Student: A proline sits at the start of a helix in this binding site, on a putative RNA binding protein from Gammaproteobacteria.

The target sequence is: MPTLNNSQKRHLKALAHHRKPVVIIGAGGLTPAVMHEILLALDHHELVKIRINTEEREDREAMIVEICEAAEATLVQRIGHIATLFRRNLDSPRIELP

The starting antibody Fv is: VH: QVQLQQSGPRLVRPSQTLSLTCAISGDSISRRLYYWNWIRQSPSRGLEWLGYTYYRSKWNNDYAVSVKSRITVNPDTSRNQFTLQLNSVTPEDTALYYCARDTLFIGLNYWGQGTLVTVSS VL: QSALTQPASVSGSPGQSITISCTGTSSDAGILEYVSWYQQHPDKAPKVLLYYVDRRPSGVSSRFSGSKSGNTASLTISGLQAEDQADYHCSSYTSDNYVVFGGGTKLTVL

In silico complex, binder last:
Amino acid sequence: MPTLNNSQKRHLKALAHHRKPVVIIGAGGLTPAVMHEILLALDHHELVKIRINTEEREDREAMIVEICEAAEATLVQRIGHIATLFRRNLDSPRIELP
Amino acid sequence: QVQLQQSGPRLVRPSQTLSLTCAISGDSISRRLYYWNWIRQSPSRGLEWLGYTYYRSKWNNDYAVSVKSRITVNPDTSRNQFTLQLNSVTPEDTALYYCARDTLFIGLNYWGQGTLVTVSS
Amino acid sequence: QSALTQPASVSGSPGQSITISCTGTSSDAGILEYVSWYQQHPDKAPKVLLYYVDRRPSGVSSRFSGSKSGNTASLTISGLQAEDQADYHCSSYTSDNYVVFGGGTKLTVL
Repeated sequence: MPTLNNSQKRHLKALAHHRKPVVIIGAGGLTPAVMHEILLALDHHELVKIRINTEEREDREAMIVEICEAAEATLVQRIGHIATLFRRNLDSPRIELP
Repeated sequence: QVQLQQSGPRLVRPSQTLSLTCAISGDSISRRLYYWNWIRQSPSRGLEWLGYTYYRSKWNNDYAVSVKSRITVNPDTSRNQFTLQLNSVTPEDTALYYCARDTLFIGLNYWGQGTLVTVSS
Repeated sequence: QSALTQPASVSGSPGQSITISCTGTSSDAGILEYVSWYQQHPDKAPKVLLYYVDRRPSGVSSRFSGSKSGNTASLTISGLQAEDQADYHCSSYTSDNYVVFGGGTKLTVL
């Protein structure tokens, strides 16, 4: 379900270009509250940027993988500390995909 | 295909140490941000969380208050498994023991098959 | 005494809707913020039905839904079926991120 073809990824990258991160993961890492905030943001926006301010790159990469797995979301783009995630809201779609 | 396979003795004498092992396949215990839990179940107490181990800069543990003085949960990265040791057991420790994985606090989504441990003379 | 209280049993007939409650019984404010529900058939390990009150993992039937009001979380099973006969457990995280379980509810499908 979360698989996107290259055309869809390019479309989502273009839409995400000017969006601001809506969730920030700080030094405390992922908590139930932070994870819930990510899920709500995906429900509302479908296309979400998160900022991951961890000290170690391996922790940041692990967080991205685990967040995508837990949220059933697709990683659209990763630039520095910012990950762009997408999850279709089947009940209330927001974003048209090519 | 994550699977958790439990092993350990089914009968333990009072005052001895209960030791169980949970072997992981299809995943690595060293993956960060996973919480590796032990839970037990009995007719009188229902499901009871005992504790977990997780990696965050180093291996860490948290334990239920009821067993904190007697419990140790240890990761074994070389064998891709984790263990439960519960010291000074009594018949009240008789239960069906489960290992389980929690990913990012969205619930215990992978469980071992369960090991019934009886504590009696 | 668990920090979460469930009724010992509930029953219903095929096709009906039933609701199982999970009530916070401790002074832990927020004990219900991240409630999960588990289904357990005899001789099987529990299976996650819902997490964070009302979120359903992939593969779980839409007949299972969750809600929270005040100090009580609820699991609703609509269109009750024979295979729904099982034990149901609520669970949550304390403020220290420890796991707690309710006492469990046996559902009988008549």

How should I read the trials?

Tutor: All structures and binding effects are predictions, with no binder made or assayed. H: and L: mark the antibody's heavy and light chains, each numbered sequentially, and target residues have no prefix. Each trial is compared with the parent, the best design so far.

Student: What does H:L104->K do in CDR-H3?

Tutor: It ranks about level, so the parent stays. Leucine packs against L30, M35, E66 and I67, whereas lysine only grazes P32. H:F105 picks up M35 and L:Y51 gains a hydrogen bond to the A70 backbone, which may offset the losses.

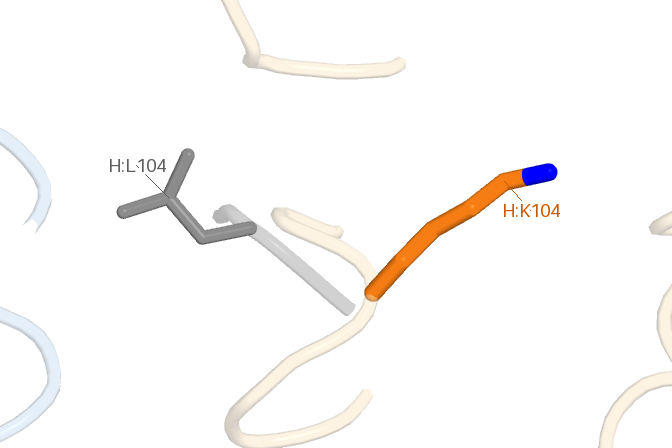
H:L104->K, with the old binder laid onto the new pose, old side chain gray and new orange; target residues, blue in other close-ups, are too distant to draw. Here and below, any dashes link polar atoms that lie close in one sampled model; the text goes by what most predictions agree on, which may be fewer bonds.

Student: And H:R31->N in CDR-H1?

Tutor: That is expected to reduce affinity. Arginine forms a salt bridge with E66, and the variant cannot be placed reliably on the target. A short, neutral asparagine probably lacks the reach and charge that suit this acidic helix.

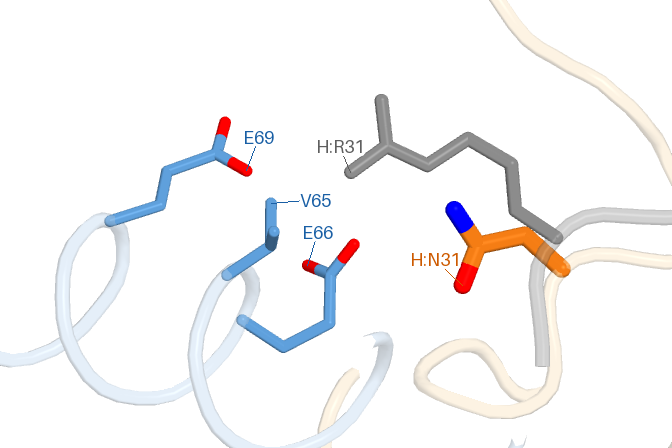
H:R31->N laid onto the earlier design's pose, with V65, E66 and E69.

Student: What about H:I106->V in CDR-H3?

Tutor: The ranking hardly moves. Valine is a carbon smaller, but it packs against A70 as isoleucine does, which seems enough to match the parent.

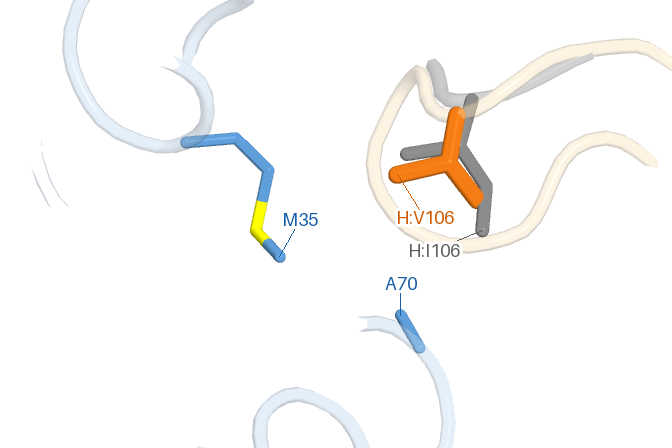
H:I106->V with M35 and A70.

Student: How does L:R55->W fare in CDR-L2?

Tutor: It ranks worse. Arginine lies against L39 and pairs with D43, despite the like charge of R87 nearby. The tryptophan variant has no dependable pose, but I infer that the salt bridge is worth more than relief from that repulsion.

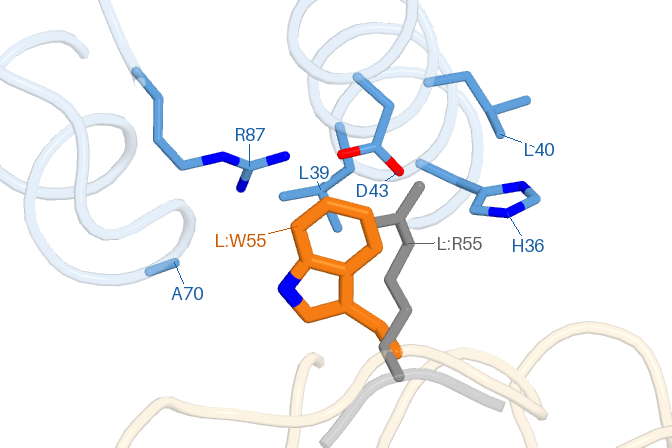
L:R55->W with H36, L39, L40, D43, A70 and R87.

Student: Suppose H:T103->G accompanies H:L104->K?

Tutor: Together they rank worse. The parent's threonine only brushes E66 while its leucine covers a largely nonpolar patch, and the variant's placement is uncertain. Since the lysine alone is tolerated, glycine may loosen the loop, by itself or in combination.

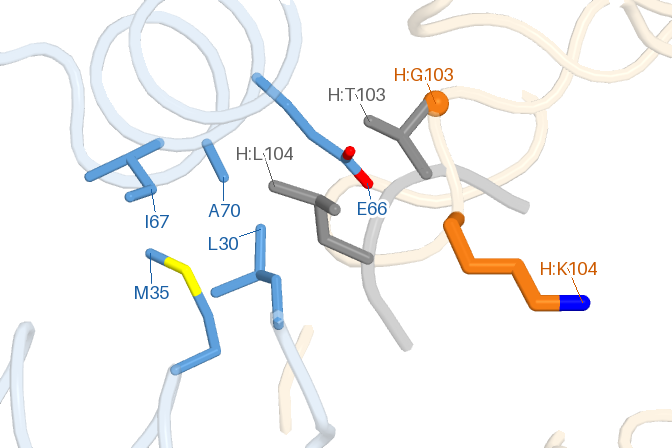
H:T103->G and H:L104->K with L30, M35, E66, I67 and A70.

Student: What happens with H:R101->N, in the same loop?

Tutor: Predicted affinity is much the same. Neither residue holds a steady contact with the target. Hydrogen bonds from H:Y34 to E66 and from L:Y52 to the P32 backbone disappear, at no evident cost.

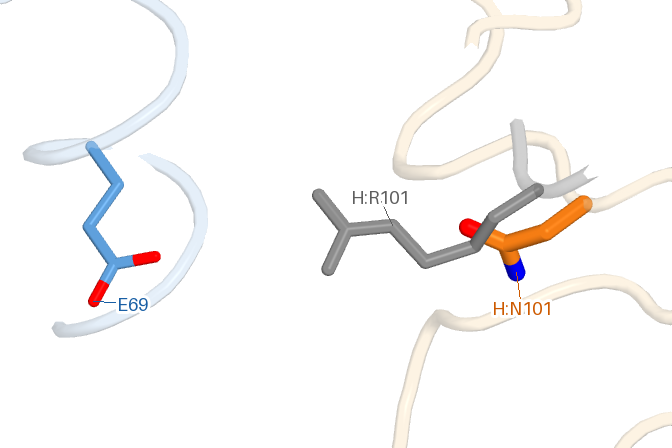
H:R101->N with E69.

Student: Back in CDR-H1, what does H:R32->W do?

Tutor: It ranks alongside the parent. Arginine makes salt bridges with E56 and D59, while tryptophan lies across D59, A62 and M63. That broader packing may be cancelled by losing the charge pairs and H:L104's contacts with M35 and I67.

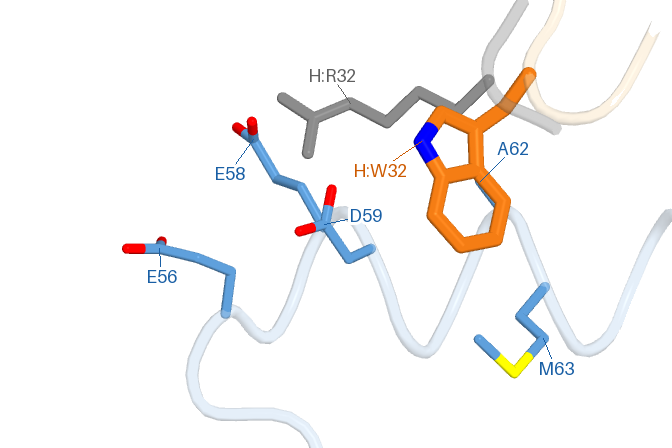
H:R32->W with E56, E58, D59, A62 and M63.

Student: And H:R32->K?

Tutor: No real change is predicted, and the starting design is still the parent. Lysine keeps the D59 salt bridge and drops the one to E56, suggesting that the latter adds little.

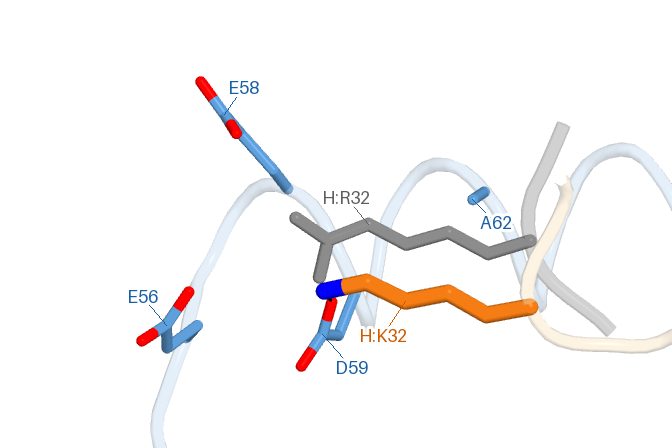
H:R32->K with E56, E58, D59 and A62.

Student: What about H:R32->Y?

Tutor: This ranks better and becomes the parent. Tyrosine trades arginine's salt bridges for packing against D59, A62 and M63, plus a hydrogen bond to E55. H:R56 also pairs with E55, releasing the G28 backbone. Unlike tryptophan, the smaller ring leaves H:L104's contacts intact, which may explain the difference.

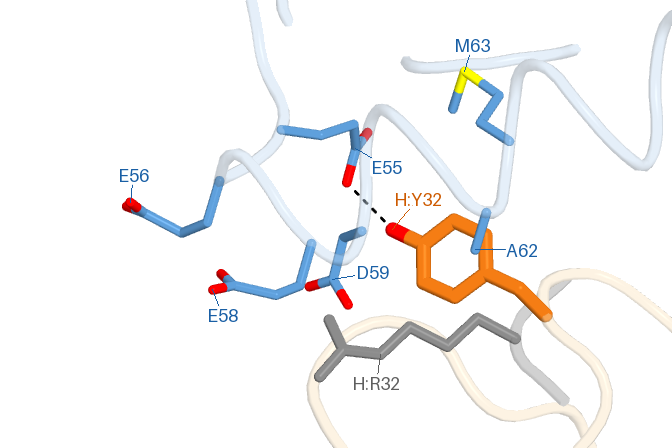
H:R32->Y with E55, E56, E58, D59, A62 and M63.

Student: How do H:Y34->R in CDR-H1 and H:S57->N in CDR-H2 fare together?

Tutor: They are expected to enhance affinity, and both carry forward. Tyrosine's packing and hydrogen bond with E66 give way to salt bridges with E66 and E69. Serine's hydrogen bond to D59 goes, and asparagine finds no lasting partner. H:Y32 also exchanges E55 and D59 for E66. Matching the glutamates' charge is a plausible cause, but neither substitution is tried alone.

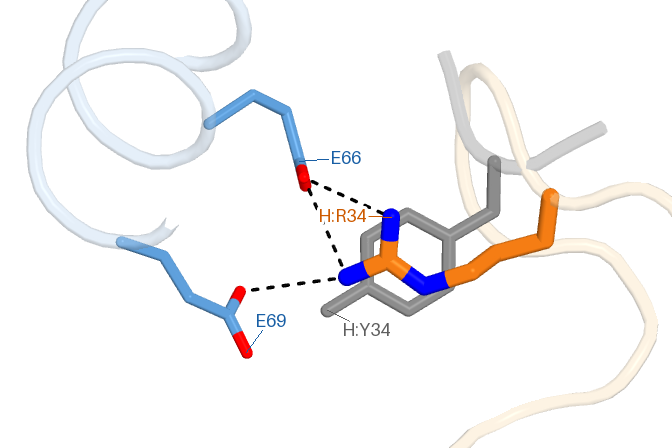
H:Y34->R with E66 and E69.

Student: What does H:T103->S do?

Tutor: It ranks worse. In this parent threonine has no stable target contact, whereas serine hydrogen-bonds to E66. H:R101 gains a salt bridge with E69 and H:I106 packs against A70, while H:Y32 loses E66. These contacts don't explain the drop.

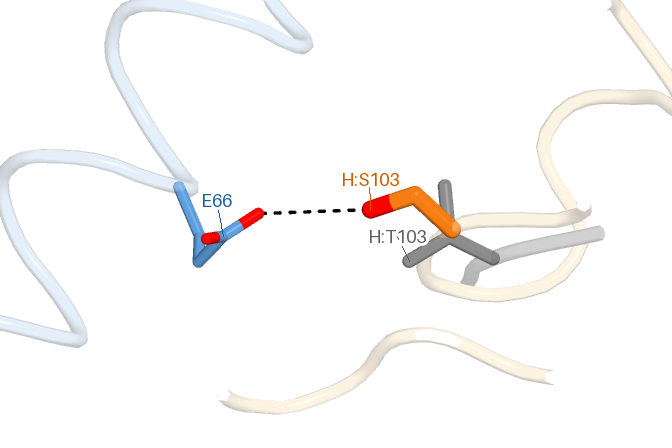
H:T103->S with E66.

Student: And H:F105->M in CDR-H3 with L:Y34->E in CDR-L1?

Tutor: The pair ranks far worse. Both of the parent's rings rest on P32, and L:Y34 also hydrogen-bonds to the A33 backbone. No trustworthy pose emerges for the variant. Aromatic faces pack well against proline, so removing both may be costly, though their effects cannot be separated.

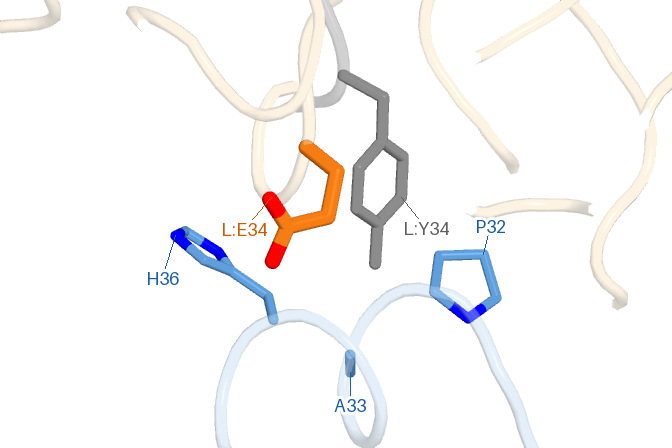
L:Y34->E with P32, A33 and H36.

Student: What about H:F105->S on its own?

Tutor: It is expected to reduce affinity sharply. Phenylalanine covers P32, and with serine the binder's position is uncertain. A small polar side chain presumably cannot replace that nonpolar surface.

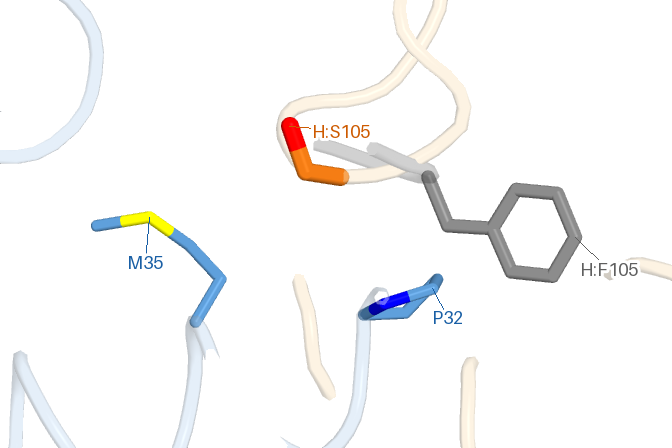
H:F105->S laid onto the earlier design's pose, with P32 and M35.

Student: And H:F105->I?

Tutor: That also ranks far worse. Isoleucine packs against M35 and A70 instead of P32, and L:Y34 loses its bond to A33. Hydrophobicity alone seems insufficient here, so the ring's flat shape probably matters.

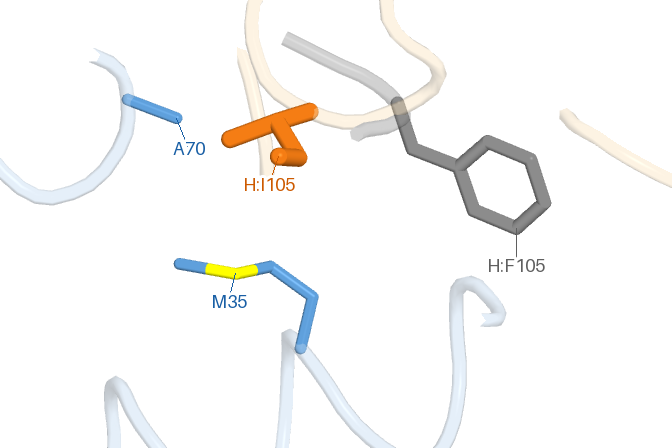
H:F105->I, with the old binder laid onto the new pose, beside M35 and A70.

Student: How does H:I106->L compare?

Tutor: It ranks better, giving a new parent. In the preceding parent isoleucine only skims A70, whereas leucine packs against it, with no contact changes elsewhere. The two are isomers, so branching farther from the backbone probably gives a closer fit.

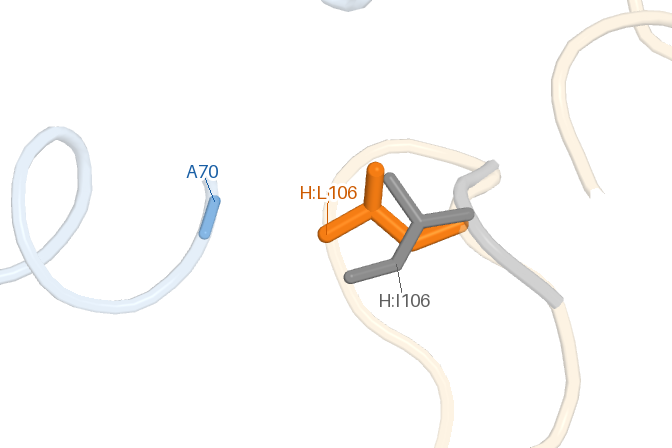
H:I106->L with A70.

Student: What about H:L104->H with L:Y52->I in CDR-L2?

Tutor: A large loss of affinity is predicted. Leucine packs against L30, T31 and M35, while histidine scarcely reaches P32. On the light chain, isoleucine keeps tyrosine's H36 contact but loses L39 and the hydrogen bond to the P32 backbone. Either substitution, or both, could be responsible.

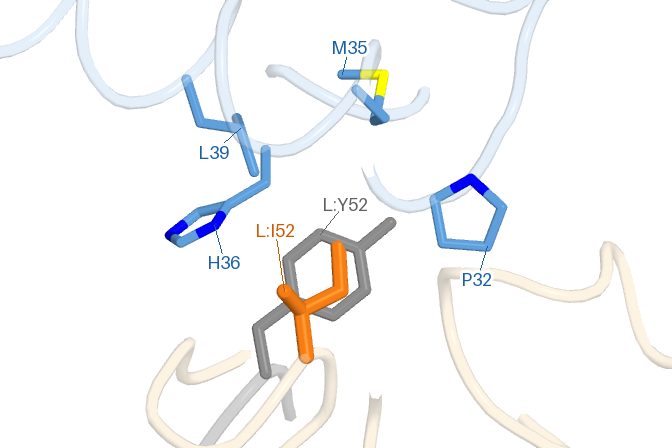
L:Y52->I with P32, M35, H36 and L39.

Student: Which design ranks best overall?

Tutor: The one carrying H:R32->Y, H:Y34->R, H:S57->N and H:I106->L. It ranks far better than the start, and its interface is predicted with confidence.

Its sequence is: VH: QVQLQQSGPRLVRPSQTLSLTCAISGDSISRYLRYWNWIRQSPSRGLEWLGYTYYRNKWNNDYAVSVKSRITVNPDTSRNQFTLQLNSVTPEDTALYYCARDTLFLGLNYWGQGTLVTVSS VL: QSALTQPASVSGSPGQSITISCTGTSSDAGILEYVSWYQQHPDKAPKVLLYYVDRRPSGVSSRFSGSKSGNTASLTISGLQAEDQADYHCSSYTSDNYVVFGGGTKLTVL

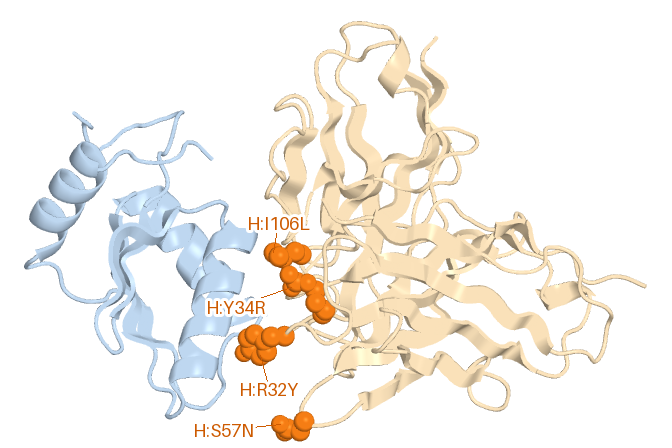
The final complex, target pale blue and binder pale orange, with side chains that differ from the start as orange spheres.

Student: So what does this target want from a binder?

Tutor: The predictions favor positive charge facing E66 and E69, supplied by H:R31 and H:R34, although the latter is only assessed together with H:N57. Beside them, H:Y32 lies across A62, M63 and E66, and tyrosine is preferred there to arginine, lysine or tryptophan.

Around P32 they favor aromatic rings, most clearly H:F105, with L:Y34 and L:Y52 adding packing and hydrogen bonds to the target's backbone. Leucine at H:106 suits A70. H:L104 covers L30, T31 and M35, though the starting design tolerates lysine there. L:R55 supplies a positive partner for D43, and L:S58 hydrogen-bonds to E72.

The predictions argue against removing the arginines at H:31 and L:55, shrinking H:T103, or giving up the ring at H:105, even for another hydrophobic side chain.